Designing a minibinder against a YciI family protein

A tyrosine on a helix marked this site on the target, a bacterial YciI family protein. Small alanines lay along the helix beside it, with charged residues nearby.

Target sequence: MFILISEYLKPVDEVDRFYAQHAAFLAKHYGSGRVLGSGRRNPPSGGIILAKGESRREIEEIFREDPFVMNDCARYSIFEFNPNPPPRRQPQLDDWLNAPVSGDEGGQSKGANDGDR

Starting binder, 82 residues: MEKKIVEIGKKILKKAGIKNVEARVVTSDKDKPKYVGVVFWELDKKGKKKKDRVFAFNFKRENNKFKLEISSDDIDKLLKKQ

Co-folded model of the target and the binder:
């Protein structure tokens, strides 16, 4: 399981020029089940993304395509951790972790609302 | 006002050949954000969101009006190819 912590490289007003494109990028990864959650940090110095993948390299390659990264608005630090086994984690985390990352067959999740935070 | 920016995005997508969409208005967490976006999912004939068919438009707030600032690069390419 991965935690991605971004730092904004530009003022928030300039980063927000790409906000909708970033939201669409995350929508794809919410729909596939790769991203569990995301949000802007408080104070708004960057963001946090919770993701799953087979390796750190896979996560790096995917998030290199984030519009915030592609437009020099943010950079990520990527941290992998091993969630504690049950009962020291919620069953919903297991459901998400054990589900394969799919081709996005219809994006049944509403997933792509990273702007709330 | 949100209906207007959704309608603008739908018209642009229709010109690009993308007619069946679900829309969501997205904003940052700031009070009265400078930008308001719309994310669209292209839907298949069964109403399911198609893989990787997600499009975005970002509108700049100027007083009580919105001006389209940025669309996704995929839309610009689609519009050039008529």
């Amino acid at each position: 399981m991965f935690i991605l912590i971004s730092e904004y490289l530009k003022p928030v007003d300039e980063v927000d020029r790409f906000y909708a494109q970033h939201a669409a990028f995350l929508a794809k990864h919410y729909g596939s089940g790769r991203v569990l959650g995301s949000g802007r940090r408080n104070p708004p110095s960057g963001g946090i993304i919770l993701a799953k993948g087979e390796s750190r390299r896979e996560i790096e390659e995917i998030f290199r395509e984030d519009p915030f990264v592609m437009n020099d608005c943010a950079r990520y630090s990527i941290f992998e951790f091993n969630p504690n086994p049950p009962p020291r984690r919620q069953p919903q985390l297991d459901d998400w972790l054990n589900a394969p990352v799919s081709g996005d067959e219809g994006g049944q999740s509403k997933g792509a609302n990273d702007g709330d935070r | 006002m949100e209906k207007k920016i959704v309608e603008i995005g739908k018209k642009i997508l229709k010109k690009a050949g993308i007619k069946n969409v679900e829309a969501r208005v997205v904003t940052s967490d700031k009070d009265k954000p400078k930008y308001v976006g719309v994310v669209f999912w292209e839907l298949d004939k069964k109403g399911k969101k198609k893989k990787d068919r997600v499009f975005a438009f970002n509108f700049k707030r100027e007083n009580n009006k919105f001006k389209l600032e940025i669309s996704s690069d995929d839309i610009d390419k689609l519009l050039k190819k008529q």

All structures and binding effects described here came from a prediction model, not from laboratory tests. The binder laid its strands across the target's helical stretch from D13 to K28, which included that tyrosine, Y19. Each round made substitutions in the best binder so far, called the template.

Round 1 made R24E, S28N and G37L. Binder R24 had no steady contact, S28 hydrogen-bonded to target D16, and G37 grazed target A20. Computed against the template, the outcome was strongly negative for binding. No reliable pose emerged. Leucine may have been too bulky for the glycine's place, though no substitution was tested alone.

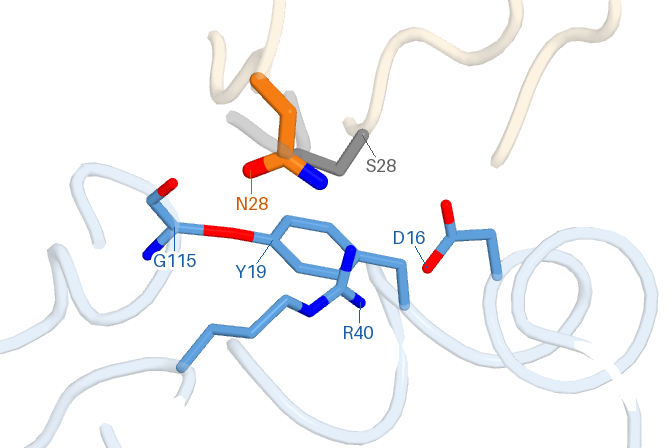
S28N overlaid on the earlier pose near target D16, Y19 and R40, with the old side chain gray, the new one orange and target residues blue. The close-ups each come from a single predicted structure, whose polar contacts are dashed; the text follows the consensus of the predictions, so the two can differ.

Round 2 tried D29N, V38M and K51H. Binder D29 formed a salt bridge with target R40, while V38 and K51 brushed target A20 and G103. The variant was predicted to bind no differently and was set aside. H51 packed against target G31, S32 and S102, but the salt bridge disappeared, as did binder T27's backbone hydrogen bond to target Y19. Gains and losses may have cancelled.

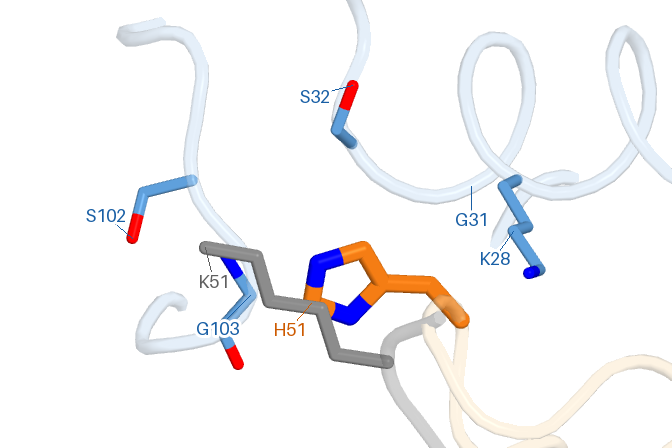
K51H near target G31, S32 and S102, with the old binder overlaid on the new pose.

Round 3 combined R24Q, K48Y and E69Y. Of these, only E69 had touched the target, lightly, at R17. The model estimated that the set diminished binding. Y69 packed and hydrogen-bonded against target R17, but binder I70 lost its backbone hydrogen bond to target Q21, which may have outweighed the gain.

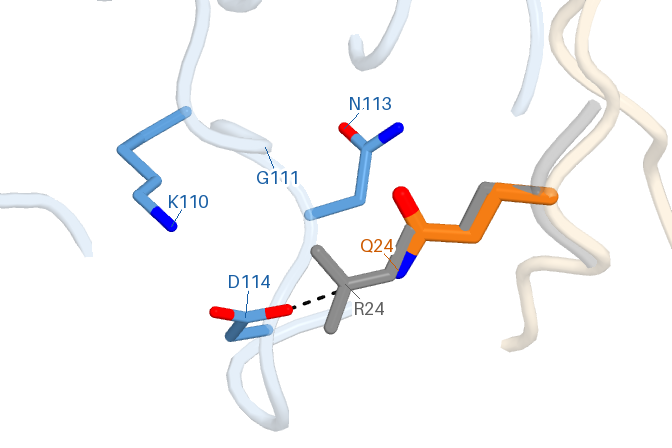
R24Q near target N113 and D114.

Round 4 introduced G37K, K49Q and A56N. Binder G37 grazed target A20, K49 had no steady partner, and A56 packed against target A20 and Q21. In the prediction, the variant fell far below the template. It had no dependable pose. Both failed replacements of G37 were large, suggesting little room above target A20, although A56N could also have crowded it.

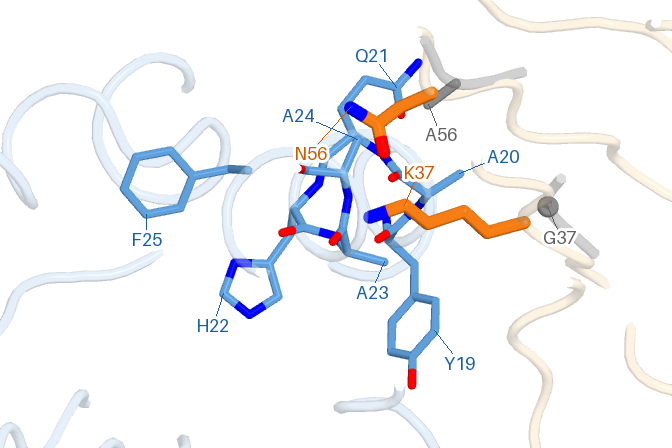
A56N and G37K overlaid on the earlier pose near target A20, Q21 and A24.

Round 5 made S28P, D52Q and I70M. Binder S28 hydrogen-bonded to target D16, D52 brushed target K28, and I70 lay against target R17, F18 and Q21. The interface was predicted to become stronger, and all three substitutions entered the template. P28 packed on target D16 and Y19, M70 on F18 and Q21, and Q52 lightly touched K28 and D104. Binder K51 reached target G31, while K30 lost its salt bridge to target D13. Proline may have stiffened the loop while offering the tyrosine a nonpolar surface, but the credit could not be divided.

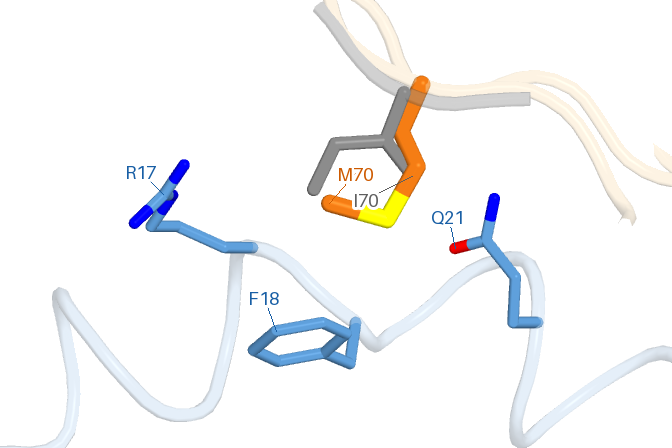
I70M beside target R17, F18 and Q21.

Round 6 tried N58T and S71I. Binder N58 hydrogen-bonded to the backbone of target D16 and R17 and packed on A20, while S71 grazed target Q21. The computed outcome was positive for binding, and both were kept. The new residues touched the target only lightly, but binder K30 now formed salt bridges with target D13 and D16, and A56 packed on target Q21. Threonine and isoleucine branch near the backbone and favor strands, so they may have steadied the sheet.

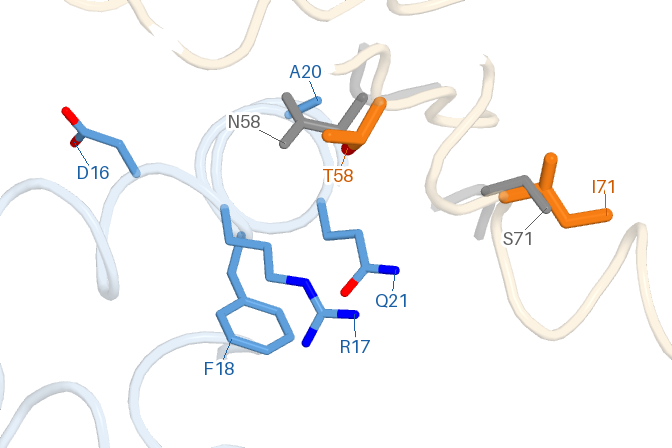
N58T and S71I near target R17, A20 and Q21.

Round 7 paired P28V with F55L. Binder P28 rested on target D16 and Y19, and F55 had no steady target contact. The pair was predicted to make binding far worse. V28 kept the same partners and L55 merely brushed target A24, so contacts did not explain the drop. Since its neighbors V54 and A56 faced the target, F55 probably pointed into the binder's core.

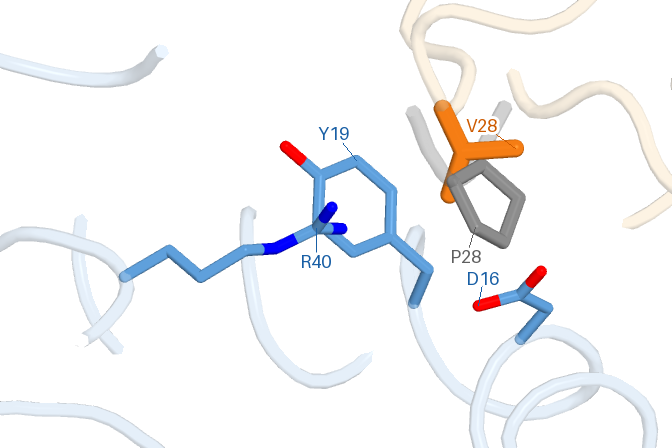
P28V beside target D16, Y19 and R40.

Round 8 combined P28V with K30R and V39I. Binder P28 packed as before, K30 paired with target D13 and D16, and V39 lay on target A23 and A24. The model estimated no real change in binding, and the template stood. V28 added contact with target R40, and I39 packed only on A24. R30 kept the salt bridges and reached target V12, but came near the like-charged R40. Valine seemed tolerable here, casting suspicion on F55L in the previous round.

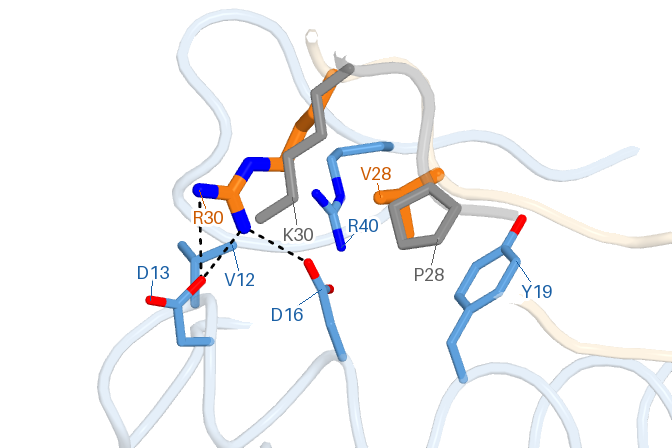
K30R and P28V near target D13, D16, Y19 and R40.

Round 9 made T27L, F55L and A56V. Binder T27 grazed target Y19, F55 had no steady contact, and A56 sat on target A20 and Q21. The modelled variant underperformed the template by a wide margin. V56 kept its partners, but the pose shifted, and binder V39, W41 and K51 lost their packing on target A23, A27 and G31, respectively. The larger valine may have pushed the sheet away, or F55L may have disturbed its support.

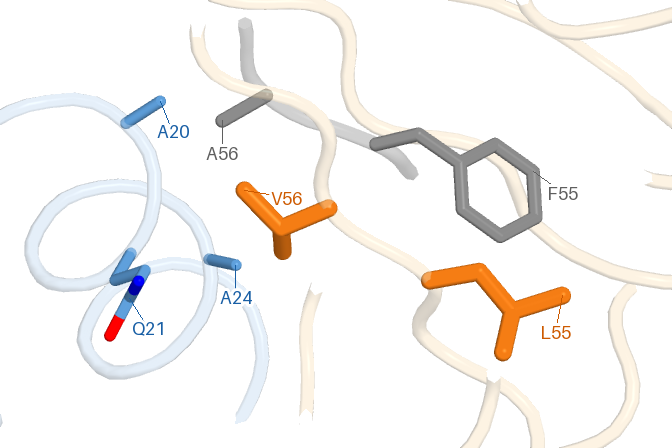
A56V and F55L near target A20, Q21 and A24.

Round 10 tried F55D and I71Y. Binder F55 lacked a steady partner, and I71 brushed target Q21. The predicted interface became weaker. Neither new residue held a target contact, although binder R24 gained a salt bridge to target D114. Every variant lacking F55 had done worse, consistent with a role in the fold, though that did not explain why aspartate accompanied a smaller loss than leucine.

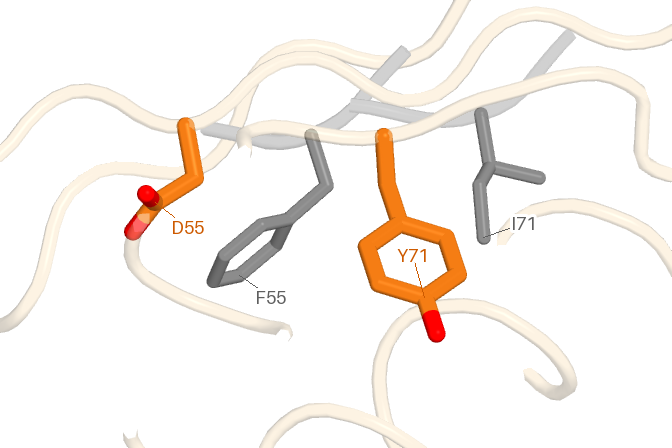
I71Y and F55D, with no target residue close enough to show.

Round 11 introduced T58N, M70Q and D76E. Binder T58 grazed target R17 and A20, M70 packed on target R17 and F18, and D76 had no steady contact. Against the template, the computed result was negative for binding. N58 hydrogen-bonded to the backbone of target R17, and Q70 to target Q21 while still touching F18. These bonds perhaps did not repay the loss of threonine's strand preference and methionine's nonpolar packing.

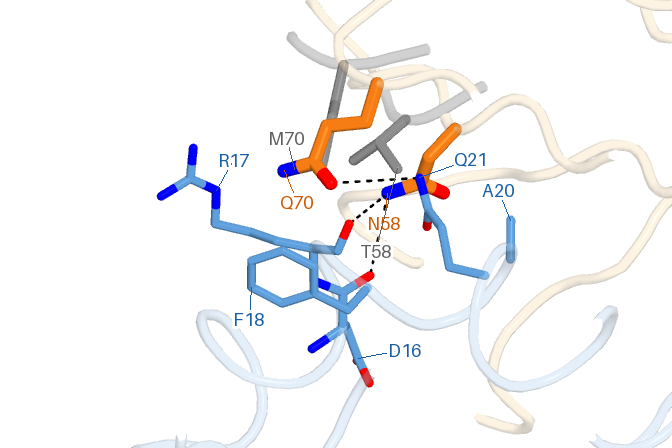
M70Q and T58N near target R17, F18, A20 and Q21.

Round 12 made T27K, V39I and D74E. Binder T27 brushed target Y19, V39 packed on target A23 and A24, and D74 grazed target K28. The binder was predicted to bind better and became the template. K27 made a backbone hydrogen bond to target Y19, I39 covered the same alanines, and E74 had no steady contact. The restored bond or fuller packing may have helped, although V39I had also appeared in a neutral round.

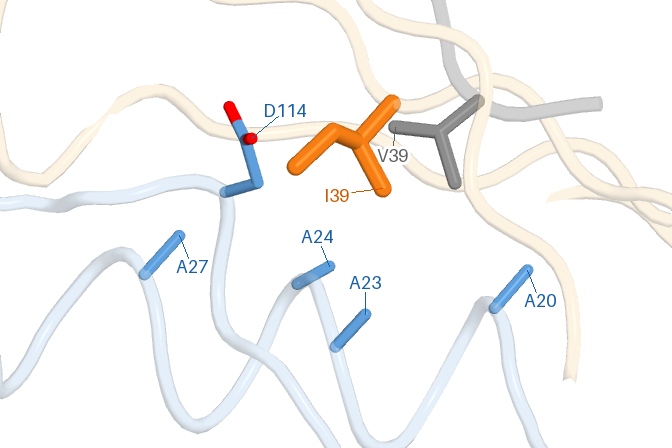
V39I beside target A23, A24 and A27.

Round 13 tried R24K, D29E and K49R. Binder R24 brushed target D114, D29 no longer had a steady partner, and K49 packed on target S109. The model estimated that binding was essentially unchanged, and none was kept. K24 formed a salt bridge with target D114, while R49 only grazed target N113. Charge-preserving swaps facing the target's probably flexible tail seemed to matter little.

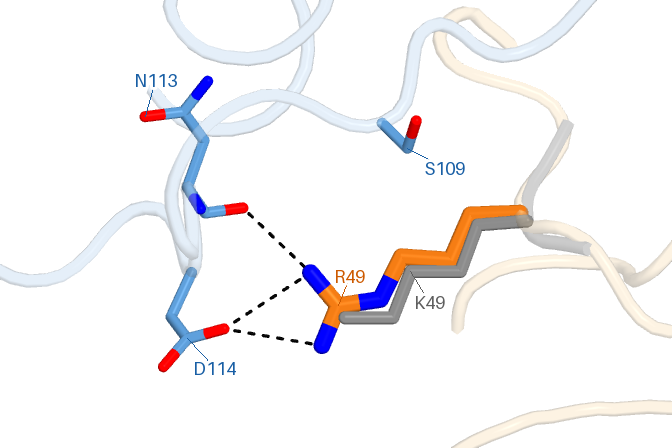
K49R near target S109, N113 and D114.

Round 14 paired Y35D with K48Q. Binder Y35 packed on target D16 and R17, while K48 had no steady contact. The variant was predicted to perform far below the template. The model could not place it with confidence. Aspartate removed a broad ring and put negative charge near target D13 and D16, making it the likelier cause.

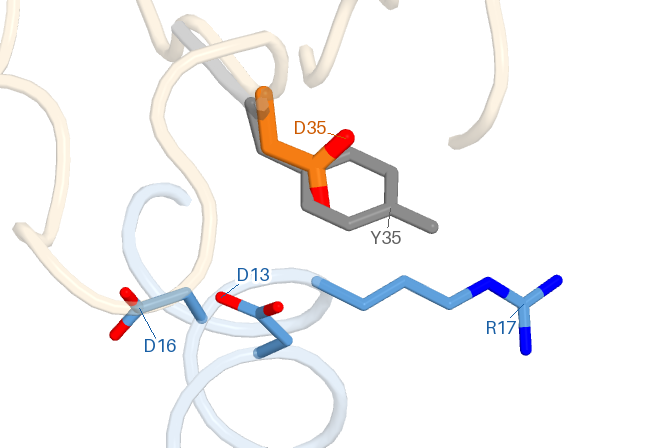
Y35D overlaid on the earlier pose near target D13, D16 and R17.

Round 15 made Y35W, F57Y and I71A. Binder Y35 lay on target D16 and R17, while F57 and I71 brushed target A20 and Q21, respectively. The modelled interface became weaker. W35 kept the packing and added a hydrogen bond to the backbone of target D13, and the other light contacts persisted. The loss may therefore have arisen within the binder's sheet.

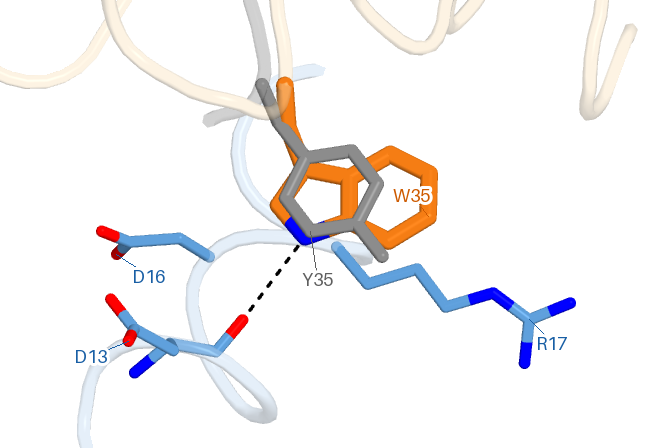
Y35W beside target D13, D16 and R17.

Round 16 tried K30M and K51R. Binder K30 formed salt bridges with target D13 and D16, while K51 packed on target G31 and D104 and hydrogen-bonded to S102. The computed outcome was flat for binding, so the template remained. M30 only brushed target D16, whereas R51 hydrogen-bonded to the backbone of target G103 and G106. Either the salt bridges were dispensable or arginine compensated for them.

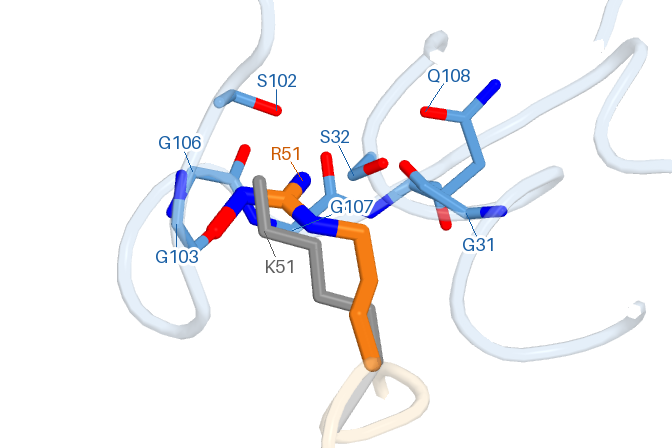
K51R near target G31, G103, G106 and Q108.

The best design came from round 12 and carried T27K, S28P, V39I, D52Q, N58T, I70M, S71I and D74E. It had a confidently modelled interface and was predicted to bind far better than the start.

Final binder: MEKKIVEIGKKILKKAGIKNVEARVVKPDKDKPKYVGVIFWELDKKGKKKKQRVFAFTFKRENNKFKLEMISDEIDKLLKKQ

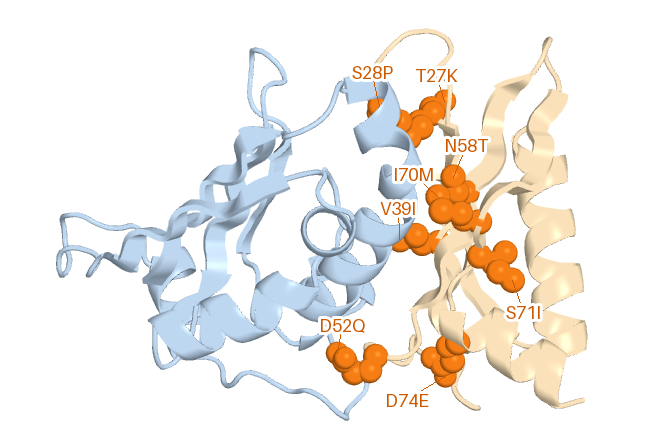
The whole final complex, with the target pale blue, the binder pale orange and the changed side chains as orange spheres.

The predictions favored a closely fitting, largely nonpolar sheet over target A20, A23, A24 and A27, supplied by binder V26, I39, W41, V54 and A56. Binder G37 and A56 were best left small. Target Y19 suited proline at binder position 28 and a backbone hydrogen bond from position 27. Target D16 and R17 suited tyrosine at binder position 35, and target F18 suited methionine at 70. Binder K30 complemented target D13 and D16, and E69 complemented R17, although salt bridges were not clearly decisive.

Behind these contacts, the predictions favored keeping binder F55 and strand-forming residues at 58 and 71. They argued against bulk over target A20, negative charge at binder position 35, and giving up packing for extra hydrogen bonds. Because substitutions always came in groups, each preference remained an inference.